Researcher: What surface does the binder cover on this target, a VOC domain-containing protein from Bacillales?

Modeller: The binder, a nanobody, covers a stretch of strands bearing aromatic and aliphatic side chains, along with neighbouring loops rich in acidic residues. All structures and outcomes here are computed predictions, not assay measurements.

Researcher: The target sequence is: MKLAFLYYPVTNLEDSLAFYRNTFGFEEAWREGEHTVALVLPNSDVRMLIEEDEQELSAGGVFLVDSVDAFYKEHKEYMTFVKEPLDIPPGRYAICRDISGNCLRIIDFSKEKATV

The starting nanobody is: DVQLVESGGGLVQPGGSLRLSCAASGRTDLVDIMGWFRQAPGKAREFVVAITRGGTTYDAVSLEGRFTISRDNAKNTVYLQINSLRPEDTAVYYCASKGRRMFSPIQDESKYDYWGQGTLVTVSS

Co-folded model of the target and the binder:
Amino acid sequence: MKLAFLYYPVTNLEDSLAFYRNTFGFEEAWREGEHTVALVLPNSDVRMLIEEDEQELSAGGVFLVDSVDAFYKEHKEYMTFVKEPLDIPPGRYAICRDISGNCLRIIDFSKEKATV
Amino acid sequence: DVQLVESGGGLVQPGGSLRLSCAASGRTDLVDIMGWFRQAPGKAREFVVAITRGGTTYDAVSLEGRFTISRDNAKNTVYLQINSLRPEDTAVYYCASKGRRMFSPIQDESKYDYWGQGTLVTVSS
Repeated sequence: MKLAFLYYPVTNLEDSLAFYRNTFGFEEAWREGEHTVALVLPNSDVRMLIEEDEQELSAGGVFLVDSVDAFYKEHKEYMTFVKEPLDIPPGRYAICRDISGNCLRIIDFSKEKATV
Repeated sequence: DVQLVESGGGLVQPGGSLRLSCAASGRTDLVDIMGWFRQAPGKAREFVVAITRGGTTYDAVSLEGRFTISRDNAKNTVYLQINSLRPEDTAVYYCASKGRRMFSPIQDESKYDYWGQGTLVTVSS
């Protein structure tokens, strides 16, 4: 398991980008389409992903595993899964909660090579 | 601004085959993922299949491999080959597209930005 990203969903991408750039000087590293931007964090190789998502605004870490489906099968009996394994462009994705209710985002790159 | 135009729907007999097409025009630089959804009478719209610009595919497991998507990037067109047609395949088939987002669920229709008008496929018993 590896920390791949910090995920910060937002309601308006342009407004959020202006906020982080003007307030903290976070530079844009790359974009994934029109709705996802990776920001360079100070003194870290981990990127902060800003993504427009109006359905659920829950920030947190995104953790890379070898297989999301295997992770789900191993842990589903005692962990709450808010989102069971589903397809995203790079591979598989799930969201579970810890004992305190914090979201844990779990991904794999089964559809492409990992490039964290 | 992207326009999607489906074609190839019609009336077919059980066990037959049909090929649907969806051509994209306009801001095709905004199109990375193209896919097909369908809506049977009285049912919610459901995911069928999708393909990325790079050729990666995602299928609904329940369709048992009877649905094959392909893509011609030069024509900005995707094709849906439907084999061994069954009466339960009767539906309006919609083409949809979206840009690439890393965490956007492939099967979630609310994440698709552009939609065609649909093409009716009727499988008579």

Numbering runs sequentially along each chain, not by an antibody scheme. What does the first step, p.Phe103Pro, do?

Modeller: Binder Phe103, in CDR3, sits among target Tyr7, Leu49, Glu51, Val62, Ile88, Tyr93 and Ile107. With proline, predicted binding is greatly reduced, and no reliable pose emerges. Proline probably fills too little of this largely hydrophobic pocket, and it constrains the backbone.

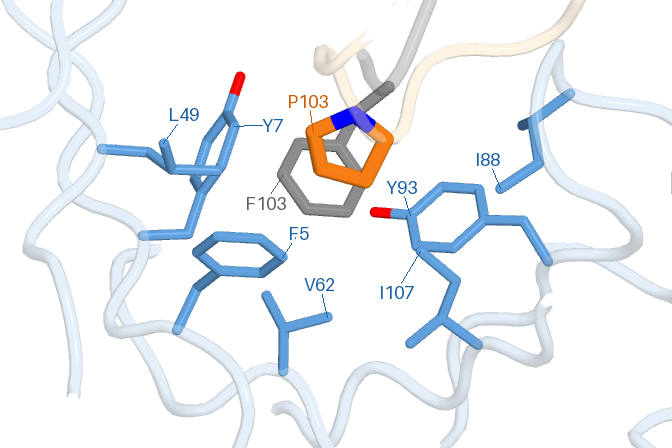
The p.Phe103Pro substitution near target Tyr7, Ile88 and Tyr93, with the old side chain gray, the new one orange and target residues blue. Dashes in these pictures mark polar contacts in a single prediction; the description keeps to bonds found in a majority of the models.

Researcher: What about p.Arg101Leu?

Modeller: This CDR3 arginine hydrogen-bonds to target His35 and lies against Glu51. The variant scores far below the starting design and has no dependable placement. Leucine offers neither charge nor side-chain hydrogen bonding, which this polar, acidic patch likely needs.

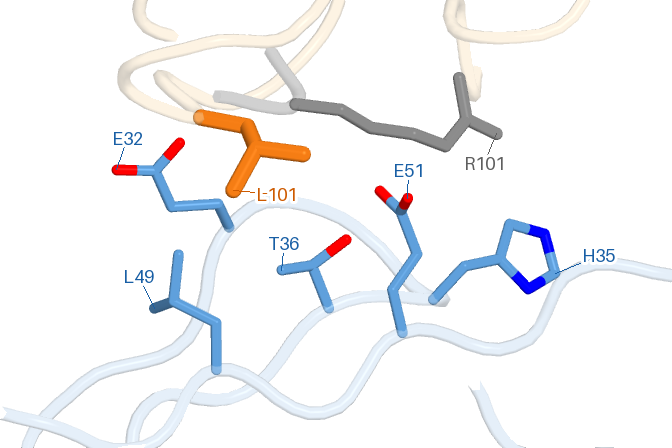
The p.Arg101Leu substitution beside target His35 and Glu51.

Researcher: And p.Phe103Leu?

Modeller: Replacing the same pocket phenylalanine improves predicted binding, making this the current lead. Leu103 contacts target Tyr7 and Tyr93, its backbone hydrogen-bonds to Glu51, and binder Met102 gains contact with target Leu49. A smaller hydrophobic side chain may let the loop settle more comfortably.

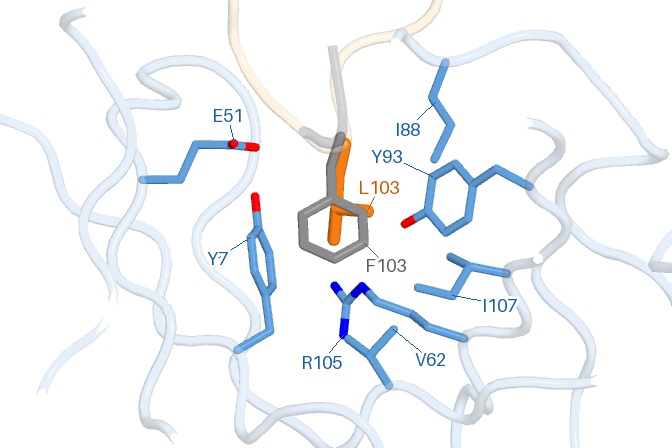
The p.Phe103Leu substitution with target Tyr7, Glu51 and Tyr93.

Researcher: What follows from p.Leu103Ala?

Modeller: It trims the side chain touching the target's two tyrosines. Computed binding goes down sharply, leaving the binder's position uncertain. A methyl group is presumably too short to reach those rings.

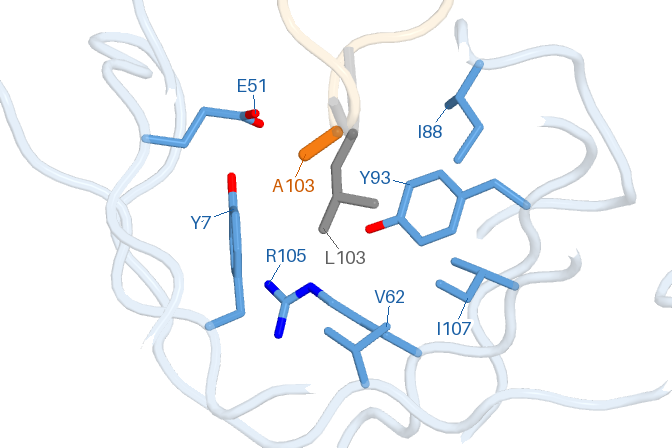
The p.Leu103Ala variant laid onto the earlier pose, near target Tyr7 and Tyr93.

Researcher: How does p.Leu103Trp compare?

Modeller: Here a large ring system replaces the leucine by target Tyr7 and Tyr93, and it scores below the current lead. Tryptophan keeps both and reaches target Leu49, Val62, Arg105 and Ile107, but the backbone bond to Glu51 disappears, as does binder Arg100's salt bridge to target Glu32. The bulk may displace the loop.

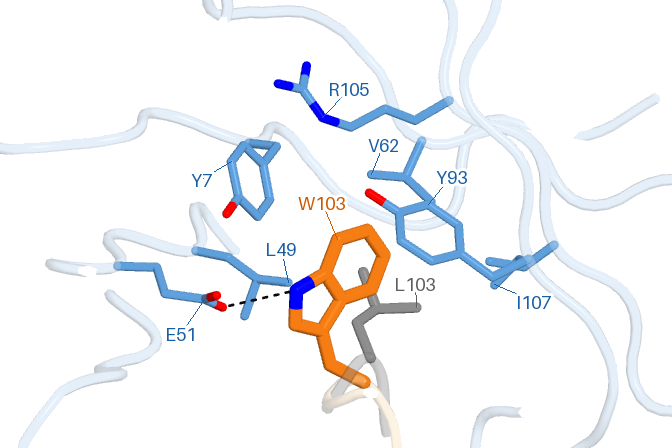
The p.Leu103Trp substitution, with the old binder laid onto the new pose, among target Tyr7, Leu49 and Tyr93.

Researcher: What does p.Ser110Phe do?

Modeller: Ser110, in the binder's CDR3, hydrogen-bonds to target Gln55. Predicted binding is essentially unchanged, and the current lead stays. Phenylalanine only grazes Gln55, suggesting that this hydrogen bond contributes little.

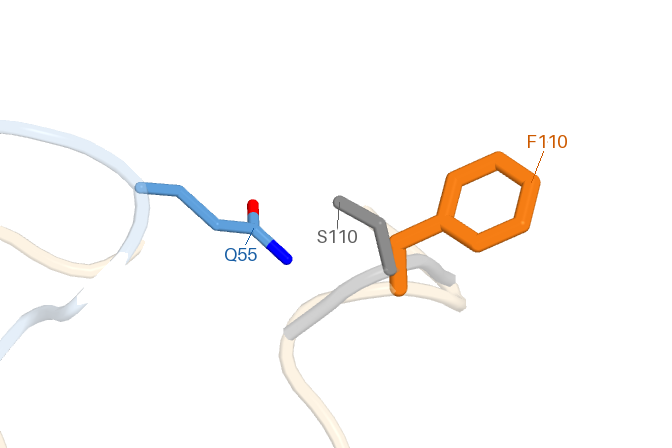
The p.Ser110Phe substitution beside target Gln55.

Researcher: And p.Leu103Ser?

Modeller: Exchanging the leucine against the target's tyrosines for serine is expected to hurt badly. No trustworthy complex is predicted. Being both small and polar, serine is probably a poor partner for this pocket.

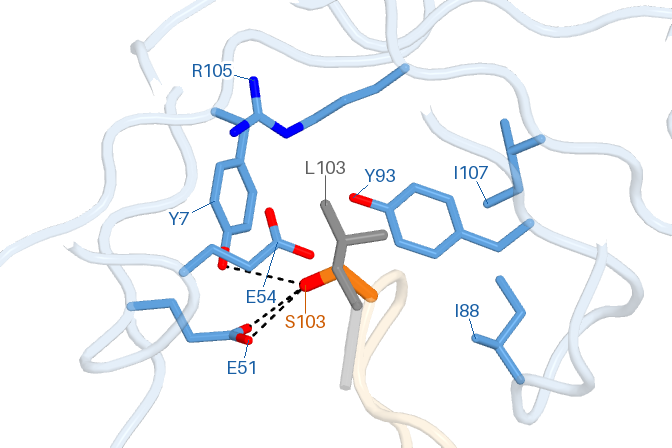
The p.Leu103Ser substitution near target Tyr7, Glu51 and Tyr93.

Researcher: What happens with p.Met102Pro?

Modeller: Met102, in CDR3, contacts target Phe5, Trp30, Leu49 and Pro90, and its backbone hydrogen-bonds to Thr36 and Glu51. Computed binding goes down. Proline retains only Trp30 and Leu49, and binder Leu103 loses its backbone bond too. Proline's short reach and missing amide hydrogen could both be responsible.

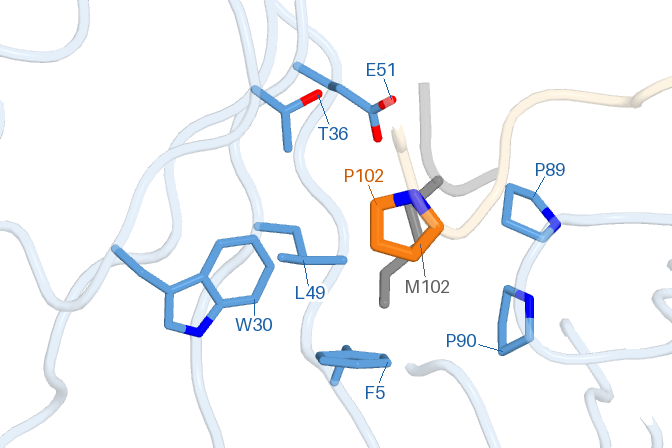
The p.Met102Pro substitution among target Phe5, Trp30, Leu49 and Pro90.

Researcher: How does p.Tyr58His + p.Leu103Val + p.Gln107Asn + p.Ser110His fare?

Modeller: Binder Tyr58, in CDR2, touches target Asp87 and Lys111 and hydrogen-bonds to Pro89's backbone. Leu103 meets the target's tyrosines, while binder Gln107 and Ser110 bond to target Asp87 and Gln55, respectively. The set scores below the current lead. His58 keeps the old contacts and adds a bond to Asp87, but Val103 lacks the backbone bond to Glu51, and Asn107 and His110 make no lasting contact. Shorter side chains at 103 and 107 may matter, though neither is isolated.

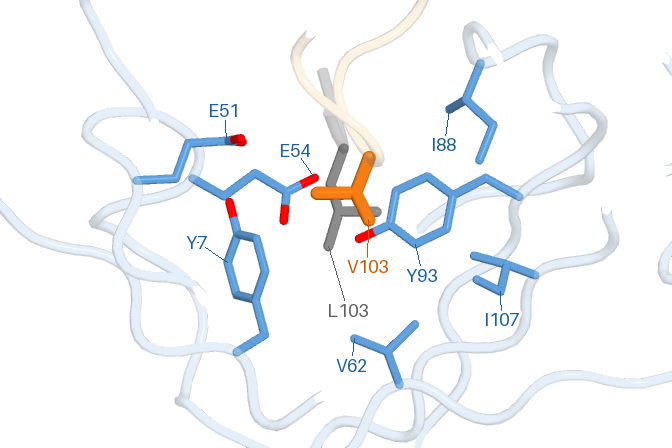
The p.Leu103Val substitution near target Tyr7 and Tyr93.

Researcher: And p.Arg100Thr + p.Arg101Lys + p.Ile106Val + p.Ser110Thr?

Modeller: All lie in CDR3. Arg100 forms a salt bridge with target Glu32, and Arg101 touches target His35, Glu51 and Glu52. Ile106 lies along target Asp87, Ile88 and Pro89, and Ser110 bonds to target Gln55. Together the substitutions are expected to reduce affinity. Lys101 and Val106 preserve their contacts, whereas Thr100 cannot form the salt bridge and Thr110 loses Gln55. The missing charge is a plausible but unproven cause.

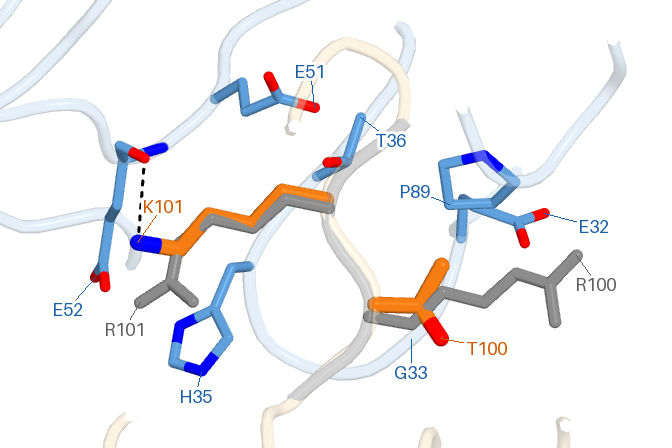
The p.Arg100Thr + p.Arg101Lys substitutions near target Glu32, His35 and Glu51.

Researcher: What about p.Ile33Met?

Modeller: This CDR1 isoleucine just brushes target Pro89. Predicted binding is reduced. Methionine finds no consistent partner, and binder Gln107 lets go of target Asp87, although binder Arg100 gains a salt bridge to target Glu112. The effect may be indirect, since the local contacts explain little.

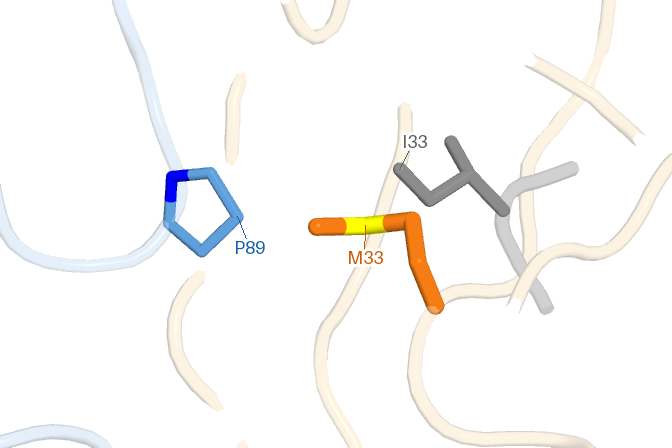
The p.Ile33Met substitution beside target Pro89.

Researcher: What comes of p.Asp29Gln + p.Thr56Ile + p.Leu103Val + p.Lys111Glu?

Modeller: Binder Asp29 sits near the like-charged target Glu34, binder Thr56 touches target Lys111, and Leu103 occupies the pocket. The binder's own Lys111 forms a salt bridge with target Asp53. Computed binding goes down steeply, and the pose cannot be trusted. Reversing the charge facing Asp53 could cause repulsion, but the other substitutions may contribute.

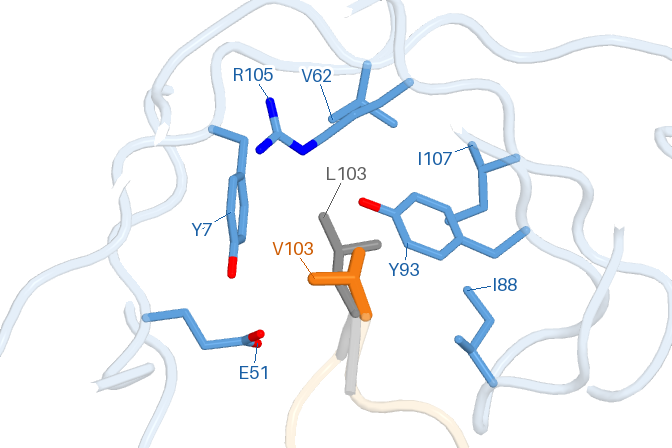
The p.Leu103Val substitution with target Tyr7, Ile88 and Tyr93.

Researcher: And p.Gly99Ile + p.Arg101Lys + p.Leu103Arg + p.Ile106Val?

Modeller: Binder Gly99 skims target His35, and Arg101 lies by target His35 and Glu51. Leu103 meets the target's tyrosines, and Ile106 follows its Asp87 loop. This combination is expected to hurt. Ile99 reaches target Gly33, Lys101 shifts to target Glu32, and Val106 holds its place. Arg103 forms salt bridges with target Glu51 and Glu54 but approaches the positive Arg105, while binder Arg100 loses Glu32. Charge in the pocket may be costly, though this step cannot single it out.

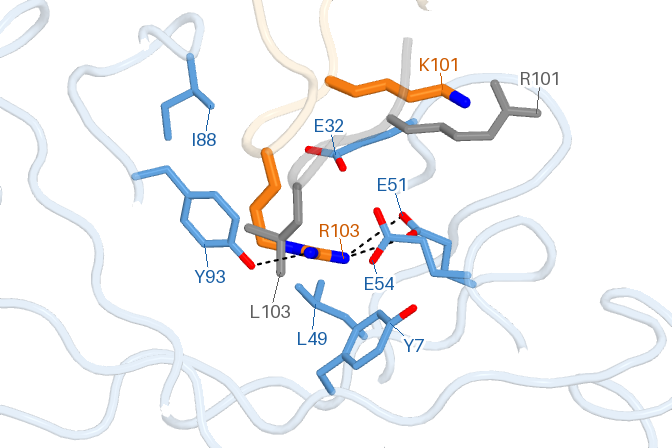
The p.Arg101Lys + p.Leu103Arg substitutions near target Glu32, Glu51, Glu54 and Tyr93.

Researcher: What does p.Gly99Glu do?

Modeller: The CDR3 glycine has only a glancing contact with target His35. The variant scores above the current lead and replaces it. Glu99 rests against His35 and hydrogen-bonds to it, while binder Thr56 and Arg100 both engage target Glu112. Giving the histidine a polar partner probably helps secure the loop.

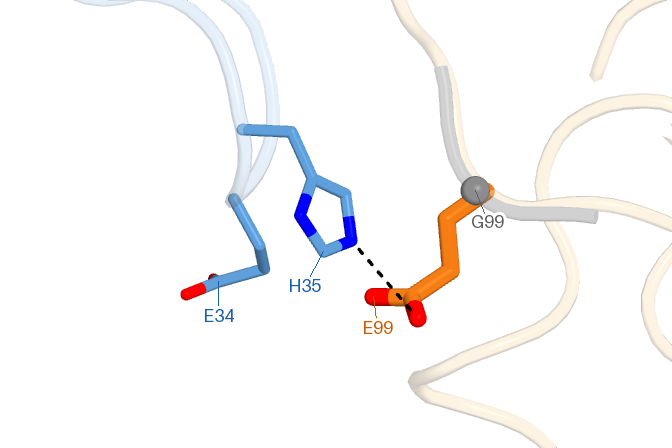
The p.Gly99Glu substitution beside target Glu34 and His35.

Researcher: How about p.Thr56Val + p.Glu99His + p.Arg100Lys + p.Ser104Leu?

Modeller: Binder Thr56 bonds to target Glu112, and Glu99 to target His35. Arg100 pairs with target Glu32 and Glu112, while Ser104 lightly touches target Glu51 and the loop around Pro89. Predicted binding is strongly reduced. Val56 and Lys100 both lose Glu112, His99 trades His35 for Glu34, and Leu104 adds little. The combined loss of polar contacts is a likely explanation.

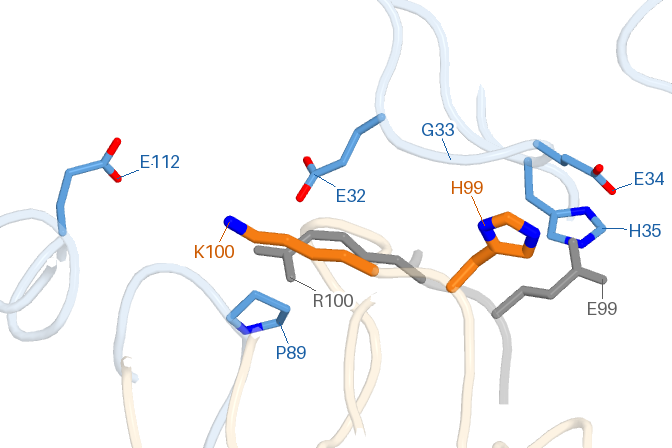
The p.Glu99His + p.Arg100Lys substitutions near target Glu32, Glu34, His35 and Glu112.

Researcher: And p.Thr56Asn + p.Tyr58Phe + p.Ser104Phe + p.Gln107Arg?

Modeller: Binder Thr56 contacts target Lys111 and Glu112, and Tyr58 bonds to the backbone of target Pro89. Ser104 skims that same loop, and Gln107 bonds to target Asp87. These substitutions are expected to enhance affinity and are carried forward. Asn56 keeps Glu112 and takes over the bond to Pro89, Phe58 adds contact with target Ile88, Phe104 rests on Pro89, and Arg107 forms a salt bridge with Asp87. Binder Arg27 also pairs with target Glu34. A closer fit around the Pro89 loop may explain the gain, but no single substitution can be credited.

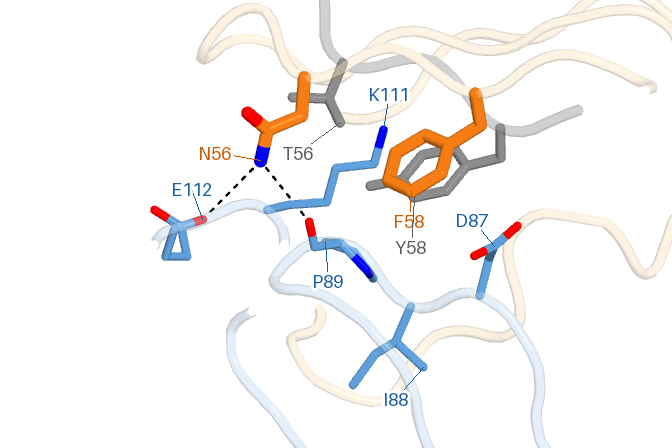
The p.Thr56Asn + p.Tyr58Phe substitutions near target Asp87, Pro89, Lys111 and Glu112.

Researcher: Which design ranks highest overall?

Modeller: That one, carrying p.Thr56Asn + p.Tyr58Phe + p.Gly99Glu + p.Phe103Leu + p.Ser104Phe + p.Gln107Arg. It scores far above the start, with a confidently predicted interface.

Its sequence is: DVQLVESGGGLVQPGGSLRLSCAASGRTDLVDIMGWFRQAPGKAREFVVAITRGGNTFDAVSLEGRFTISRDNAKNTVYLQINSLRPEDTAVYYCASKERRMLFPIRDESKYDYWGQGTLVTVSS

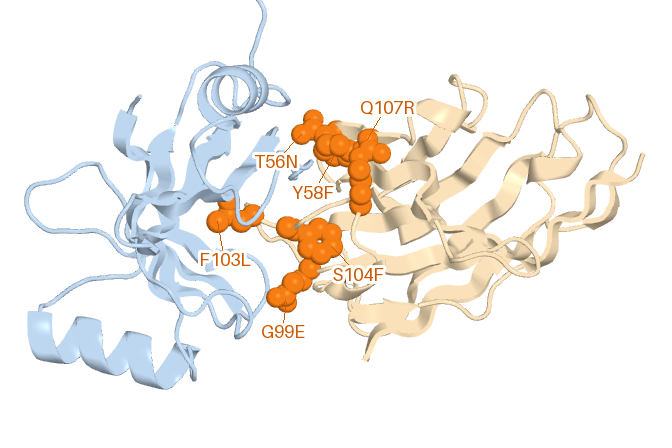
The final complex, with the target pale blue, the binder pale orange and side chains that differ from the start as orange spheres.

Researcher: So what does this target want from a binder?

Modeller: The predictions favor a medium-sized hydrophobic side chain at binder position 103 against target Tyr7 and Tyr93, with leucine preferred over aromatics. Beside it, they favor methionine at 102 reaching target Phe5 and Pro90, arginines at 100 and 101 facing target Glu32 and Glu51, and glutamate at 99 for target His35.

The target loop from Asp87 to Pro89 appears to suit nonpolar side chains at binder 58, 104 and 106, a hydrogen-bonding one at 56 and a positive one at 107, although that evidence comes from combinations. Binder position 110 looks tolerant. The predictions argue against small residues at 103, proline at 102 or 103, methionine at 33, and removing positive charges that face the target's acidic rim.